Q: The target is a bacterial retroviral aspartyl protease: MGTFHVKFTIRNPANPERSLHLEGLVDSGAHFTQVPMTLLEQIGLIPFGTRRVQYADGTVISKPVASAEIQIGDEVTPTVILCGGPSDLILLGAFTLEGLNLGVDPVRKTLVPLIAPQA

The starting minibinder is: SEIRLIRKVFRQNLEKIKEDLLGVDEDVLKQLLFHLMIETLAGLVAAGLIERGASPEEIYRRHKPEIAQILEEAVEEIGRYRREREAAAQ

Here is the predicted structure of the unmutated complex.
Amino acid sequence: MGTFHVKFTIRNPANPERSLHLEGLVDSGAHFTQVPMTLLEQIGLIPFGTRRVQYADGTVISKPVASAEIQIGDEVTPTVILCGGPSDLILLGAFTLEGLNLGVDPVRKTLVPLIAPQA
Amino acid sequence: SEIRLIRKVFRQNLEKIKEDLLGVDEDVLKQLLFHLMIETLAGLVAAGLIERGASPEEIYRRHKPEIAQILEEAVEEIGRYRREREAAAQ
Repeated sequence: MGTFHVKFTIRNPANPERSLHLEGLVDSGAHFTQVPMTLLEQIGLIPFGTRRVQYADGTVISKPVASAEIQIGDEVTPTVILCGGPSDLILLGAFTLEGLNLGVDPVRKTLVPLIAPQA
Repeated sequence: SEIRLIRKVFRQNLEKIKEDLLGVDEDVLKQLLFHLMIETLAGLVAAGLIERGASPEEIYRRHKPEIAQILEEAVEEIGRYRREREAAAQ
């Protein structure tokens, strides 16, 4: 399946000036957005709770989560962020894209509004 | 309505932890309330009280202005409660 990178902004919901411009991998297999914890700490995000996640090999683990705002273009959504380890990829997950009213065009490898324009 | 249910359950959850929030700085408070709302939405989905299979993000999107108002009211309420408790302790 085709994957591609997208630029986005992640913001601390308590202080939106505390933000990072990141590039995340869009992959249809990821439900949750994931960001390494060291980056989340830079903008003052604090983990509150955990989520159980299942990897392709059937392994289930609990990962810490934070809540953040993510912005792409003019769209902003609150979303849960899996707090990744230092070697984890930055992933932009399906739940976050749904909050932004965005879908994936796998042929063009880009994000599109959920309502496609007529030709 | 969904928003009436969301408000009710969020405020029930807030009431359970209200005393614990008095010593929490405002930036942490705002993050906690933001997180509490997301957990409230997730709990409503898991309990089958809102559309099963929907993500909390989609539900938030559906009710965005009303949820924003609920969160603003909560921040103001905790701030006022904190000030009243501090004044009583003088």

A: Every statement here about structure or binding comes from computation, not experiment.

Q: What do Lys30Tyr, Lys64Arg and Gln69Glu do for the binder?

A: Predicted affinity rises sharply, making this variant the template, the design that further swaps build on. Lys30 touches only target Ala14, whereas the tyrosine ring also covers Pro13. Lys64 grazes target Val76; arginine packs against it and forms a salt bridge with target Glu69, despite the like charge of target Arg11 nearby. Binder position 69 makes no lasting contact, so the other two swaps are the likelier contributors.

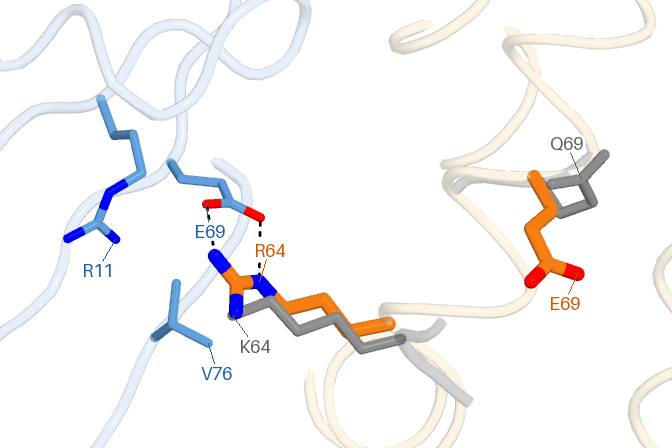
Lys64Arg and Gln69Glu, with old side chains in gray, new ones in orange, and target Arg11, Glu69 and Val76 in blue. The close-ups each come from a single predicted structure, whose polar contacts are dashed; the text counts only contacts that most of the models share.

Q: What about Glu2Arg, Tyr30Lys and Glu57Asp?

A: This variant badly underperforms the template in silico and has no reliable pose. It gives up the ring on target Pro13 and shortens the side chain lying against target Pro78 and Gly99; either could matter.

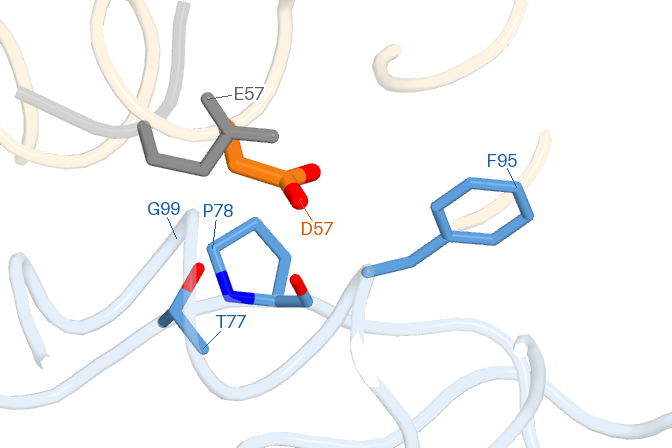
Glu57Asp with target Thr77, Pro78, Phe95 and Gly99.

Q: And Leu32Tyr, Tyr60Ile and Arg64Lys?

A: The modelled interface deteriorates severely, leaving the binder's placement uncertain. In the template, Leu32 rests on target Phe48, while Tyr60 and Arg64 both bond to target Glu69. Isoleucine cannot supply that hydrogen bond, and lysine may replace arginine poorly despite its charge.

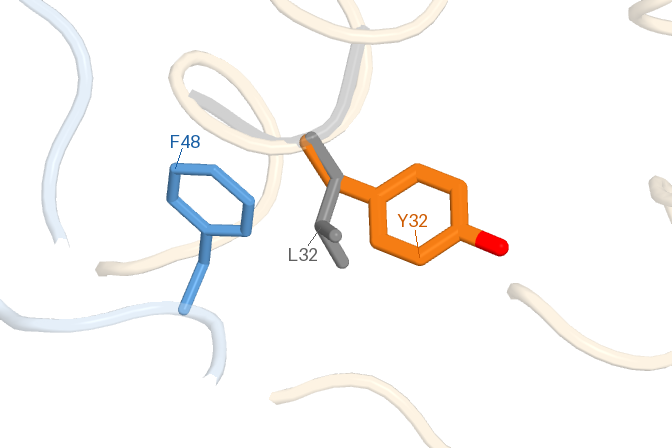
Leu32Tyr, overlaid on the template's pose, with target Phe48.

Q: How do Gln31Met, Tyr60Phe and Arg64Tyr fare?

A: Predicted affinity falls steeply, and no dependable pose emerges. Lost polar groups may be responsible: the Gln31 amide bonds to the backbone of target Ile46 and Ser67, and the Tyr60 hydroxyl and Arg64 charge engage target Glu69.

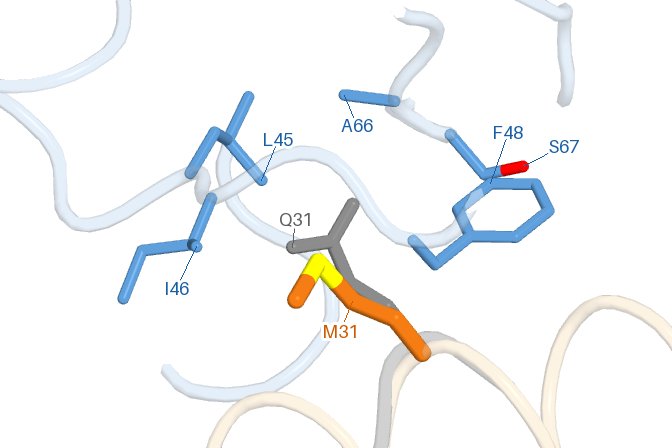
Gln31Met, overlaid on the template's pose, with target Leu45, Ile46, Phe48 and Ser67.

Q: What comes of Tyr30Ala, Glu58Leu and Arg64Ser?

A: They bring a large fall in predicted affinity. Alanine keeps target Ala14 but misses Pro13, and serine loses target Glu69 and Val76. Leu58, like the glutamate before it, only brushes the target. New hydrogen bonds from binder Gln31 and His35 apparently cannot compensate.

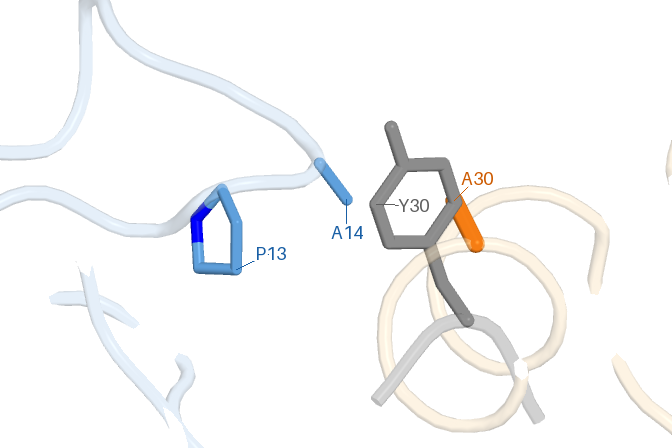
Tyr30Ala with target Pro13 and Ala14.

Q: What of Asp27Glu, Gln31Tyr and Tyr60Met?

A: In silico, the variant underperforms heavily and cannot be placed with confidence. Tyrosine may be too bulky where Gln31 meets the target backbone, and methionine lacks the hydroxyl that Tyr60 offers target Glu69.

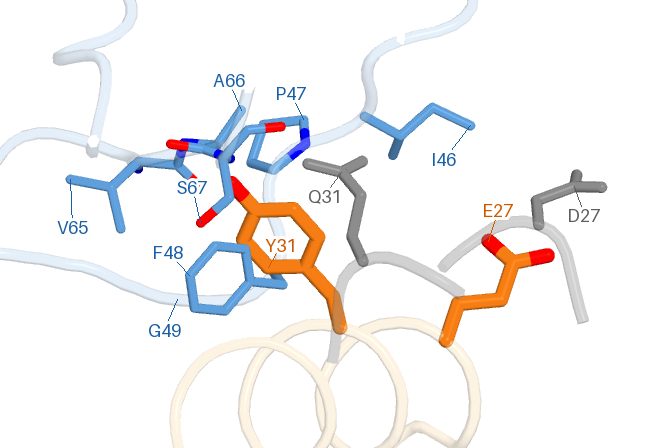
Gln31Tyr and Asp27Glu, overlaid on the template's pose, with target Ile46, Phe48 and Ser67.

Q: And Tyr30Val, Glu58Ser and Tyr60Phe?

A: The modelled interface deteriorates. Valine reaches target Ala14 but not Pro13, and Ser58 remains peripheral. Phenylalanine stays on target Pro78 but loses the hydrogen bond to target Glu69, suggesting that a ring does only part of Tyr60's job. Binder Glu57 also loses its packing.

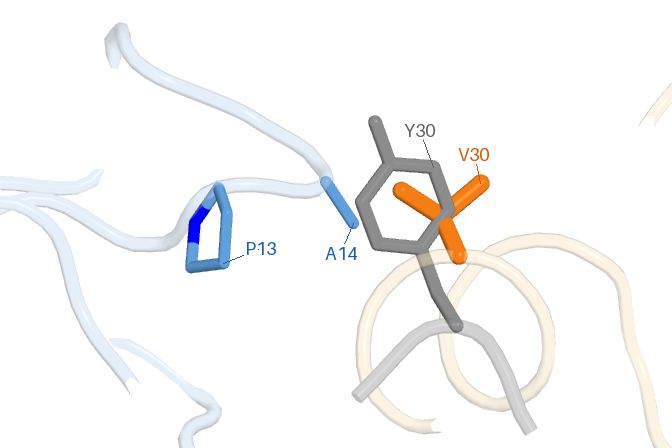
Tyr30Val with target Pro13 and Ala14.

Q: What happens with Tyr30Trp, Tyr60Val and Arg64Gln?

A: Predicted affinity falls far below the template's, with no trustworthy pose. Both binder partners of target Glu69 are replaced, which could explain the result whether or not tryptophan fits against target Pro13.

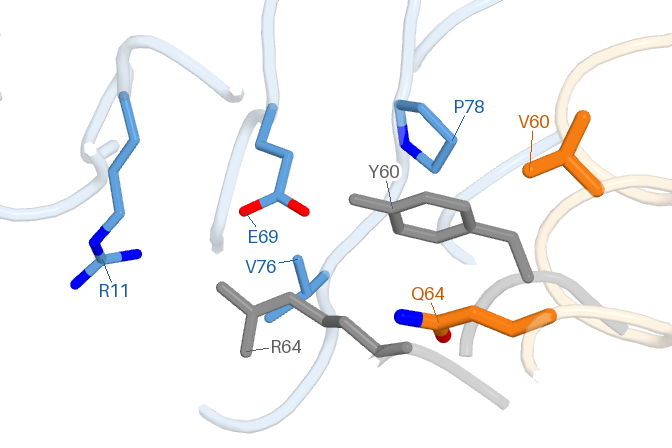
Tyr60Val and Arg64Gln with target Arg11, Glu69, Val76 and Pro78.

Q: How about Val28Pro, Gln31Glu and Tyr60Gln?

A: The modelled interface deteriorates greatly, and the pose is unresolved. Proline may disturb the binder's second helix beside target Ile46, glutamate cannot donate hydrogen bonds to the target backbone as glutamine can, and Gln60 has no ring for target Pro78.

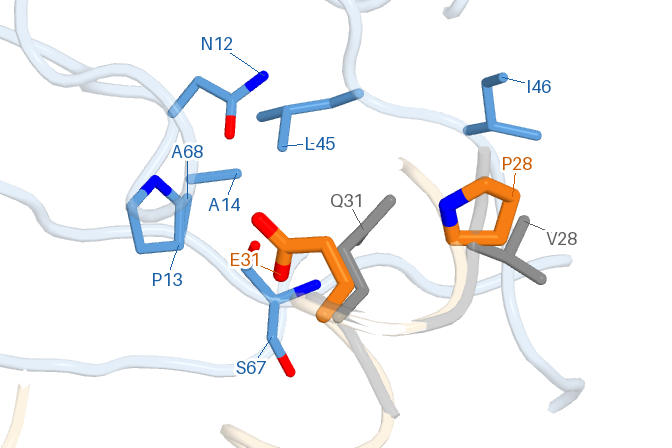
Gln31Glu and Val28Pro, overlaid on the template's pose, with target Leu45, Ile46 and Ser67.

Q: And Phe34Tyr with Tyr60Lys?

A: This pair underperforms by a wide margin in silico, without a settled pose. Phe34 nestles among target Pro13, Ser67, Ala68 and Pro78, where an added hydroxyl may not fit. Lysine could in principle pair with target Glu69, but it sacrifices Tyr60's aromatic packing.

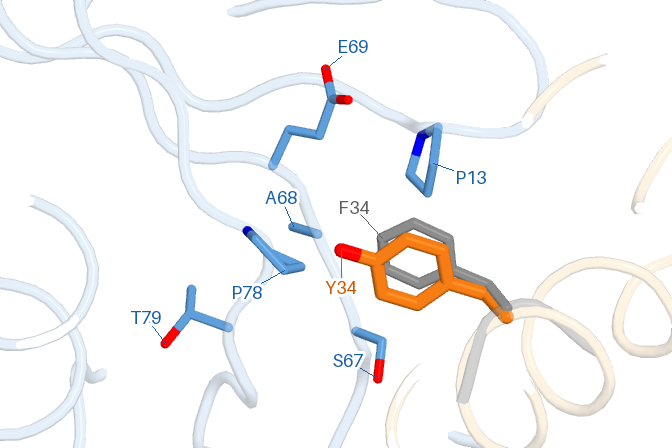
Phe34Tyr, overlaid on the template's pose, with target Pro13, Ser67, Ala68 and Pro78.

Q: What do Phe34Lys, Glu57His and Arg61Leu give?

A: Predicted affinity falls drastically, and the binder's position is uncertain. Lysine brings a charge to Phe34's largely nonpolar site, and histidine alters the side chain on target Pro78 and Gly99. Leucine cannot reproduce Arg61's salt bridge to target Glu75 or its bonds to the backbone of target Val76 and Gly99. Any of these could contribute.

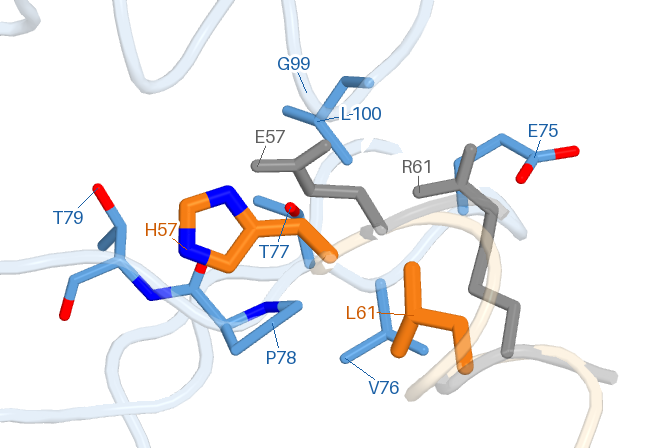
Arg61Leu and Glu57His, overlaid on the template's pose, with target Glu75, Val76, Pro78 and Gly99.

Q: What about Tyr30Phe, Gln31Asn and Phe34Lys?

A: The variant strongly underperforms in silico, yielding no credible pose. Asparagine may be too short for Gln31's bonds to the target backbone, and Lys34 removes the ring between target Pro13 and Pro78.

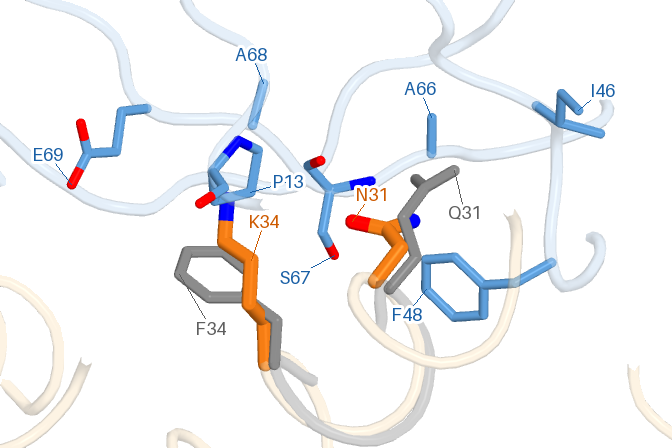
Gln31Asn and Phe34Lys, overlaid on the template's pose, with target Pro13, Ile46, Ser67 and Ala68.

Q: And Arg7Asn, Gly43Glu and Ala74Gly?

A: The modelled interface improves, and all three swaps join the template. None of these positions steadily touches the target before or after, so the contacts do not explain the gain.

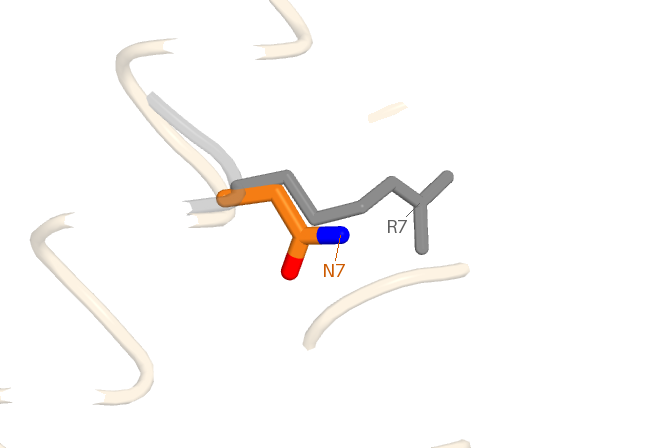
Arg7Asn, with no target residue close enough to draw.

Q: How do Val28Leu, Tyr30Phe and Glu57Asp compare?

A: They underperform the new template in silico. Leucine adds target Phe48 to valine's contact with Ile46, and phenylalanine keeps target Pro13 and Ala14. Aspartate trades packing on target Pro78 for a hydrogen bond to Thr77, while binder Glu58 loses its bond to target Asn101. Those losses may outweigh the additions.

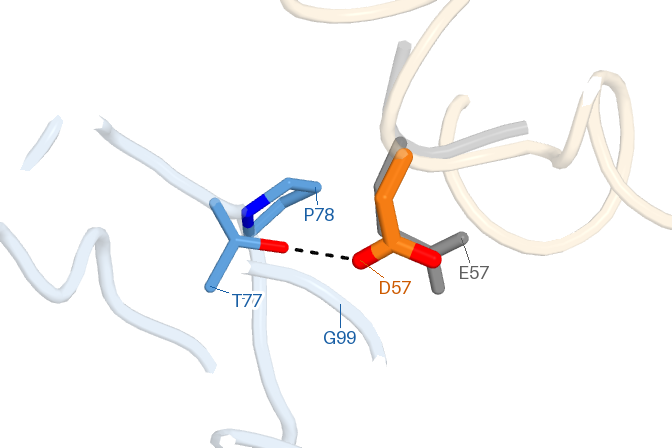
Glu57Asp with target Thr77, Pro78 and Gly99.

Q: What follows from Tyr30Lys, Ile78Tyr and Ala88Glu?

A: Predicted affinity falls sharply. Lysine retains target Ala14 but loses Pro13, and binder Tyr60 and Glu58 lose their hydrogen bonds. Binder positions 78 and 88 have no stable target contact, so the missing ring is the likeliest cause, though it is not isolated.

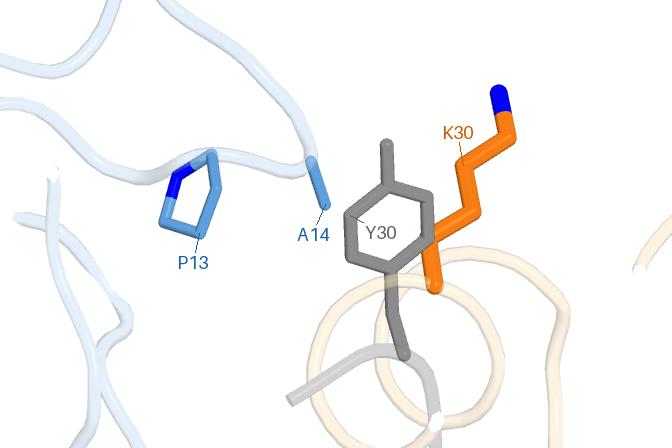
Tyr30Lys with target Pro13 and Ala14.

Q: And Glu57Asp with Glu77Asp?

A: The modelled interface deteriorates. Asp57 again keeps target Gly99 and gains Thr77 while leaving Pro78; binder position 77 stays out of contact. With charge unchanged, this suggests that glutamate's extra methylene provides useful packing.

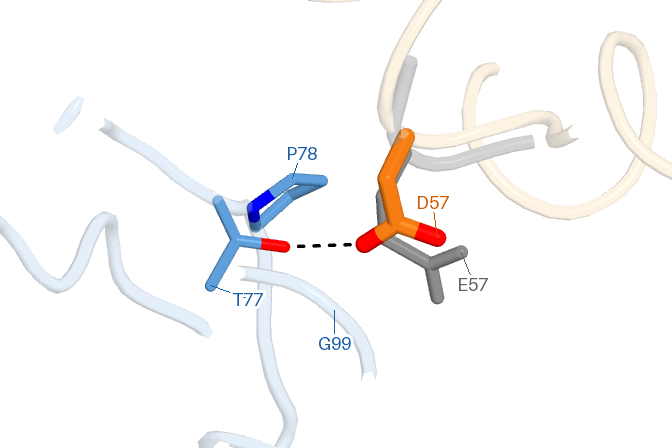
Glu57Asp with target Thr77, Pro78 and Gly99.

Q: What about Val24Leu and Val28Ala?

A: This variant outperforms the template in silico and replaces it. Loop position 24 has no lasting target contact either way, and alanine only skims target Ile46, where valine packs. Binder Gln31 and Leu32 leave target Phe48, Gln31 shifts a backbone bond from target Ser67 to Gly44, and binder Phe34 gains contact with target Glu69. The helix may sit more favorably, but neither swap can be credited alone.

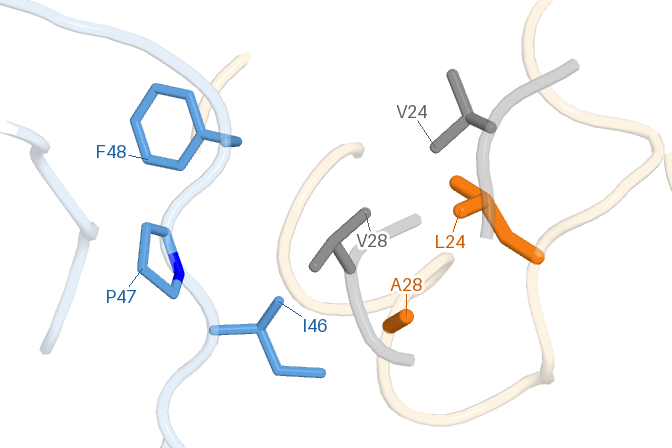
Val28Ala and Val24Leu with target Ile46, Pro47 and Phe48.

Q: How do Glu57Asn, Arg61Ile and Arg64Gln fare?

A: Predicted affinity falls a long way. Asparagine bonds to the backbone of target Gly99 but loses Pro78. Isoleucine and glutamine hardly reach the target, so the salt bridges to target Glu75 and Glu69 disappear, along with Arg61's backbone bonds. That network is probably the main loss.

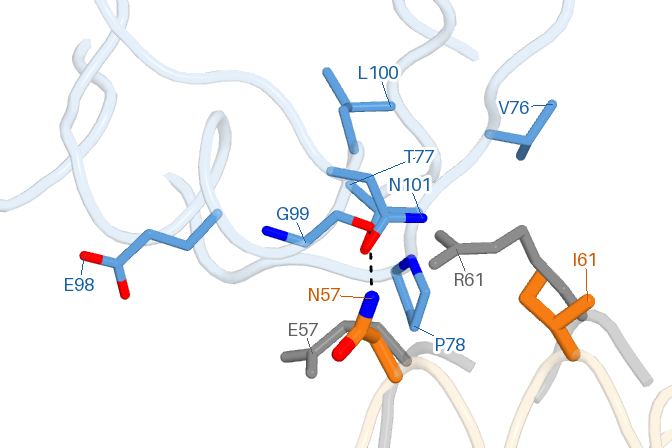
Glu57Asn and Arg61Ile with target Val76, Pro78 and Gly99.

Q: And Glu57Leu with Arg64Ala?

A: The modelled interface deteriorates severely, with no reliable pose. Alanine cannot form Arg64's salt bridge to target Glu69, and branched leucine may fit less well than glutamate against target Pro78 and Gly99.

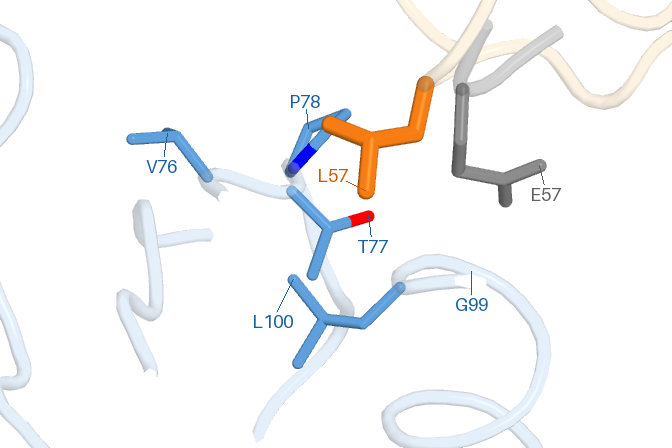
Glu57Leu, overlaid on the template's pose, with target Val76, Pro78 and Gly99.

Q: Which design comes out best overall?

A: The last template, which far outperforms the starting design in silico and has a confidently predicted interface. It carries Arg7Asn, Val24Leu, Val28Ala, Lys30Tyr, Gly43Glu, Lys64Arg, Gln69Glu and Ala74Gly.

Its sequence is: SEIRLINKVFRQNLEKIKEDLLGLDEDALYQLLFHLMIETLAELVAAGLIERGASPEEIYRRHRPEIAEILEEGVEEIGRYRREREAAAQ

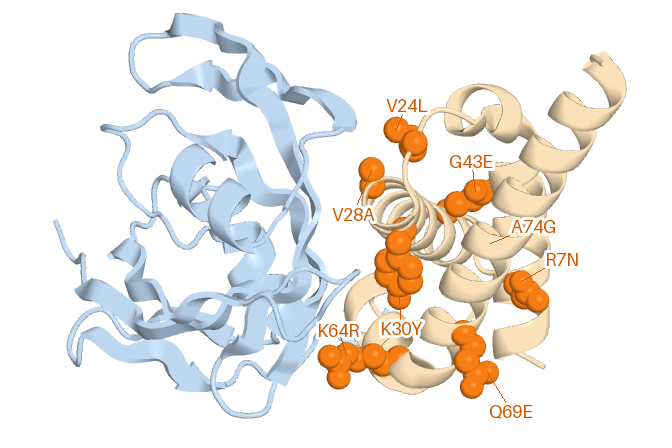
The final complex, with the target in pale blue, the binder in pale orange and side chains that differ from the start as orange spheres.

Q: What does this target want from a binder?

A: On the binder's second helix, the predictions favor a ring at position 30 over target Pro13 and Ala14, glutamine at 31 for hydrogen bonds to the target backbone, and phenylalanine at 34 between target Pro13 and Pro78. Binder Asp27, His35 and Ile38 add contacts with target Arg18, Phe48 and Pro78, respectively.

On the third helix, they favor glutamate's length at 57, tyrosine at 60 with its ring on target Pro78 and its hydroxyl on target Glu69, and arginines at 61 and 64 for target Glu75 and Glu69.

They disfavor small residues or lysine in place of the rings, a shorter acid at 57, and neutral replacements for the arginines. Swaps at or beyond the interface's edge can raise predicted affinity too. Since every variant combines swaps, each single-position preference remains an inference.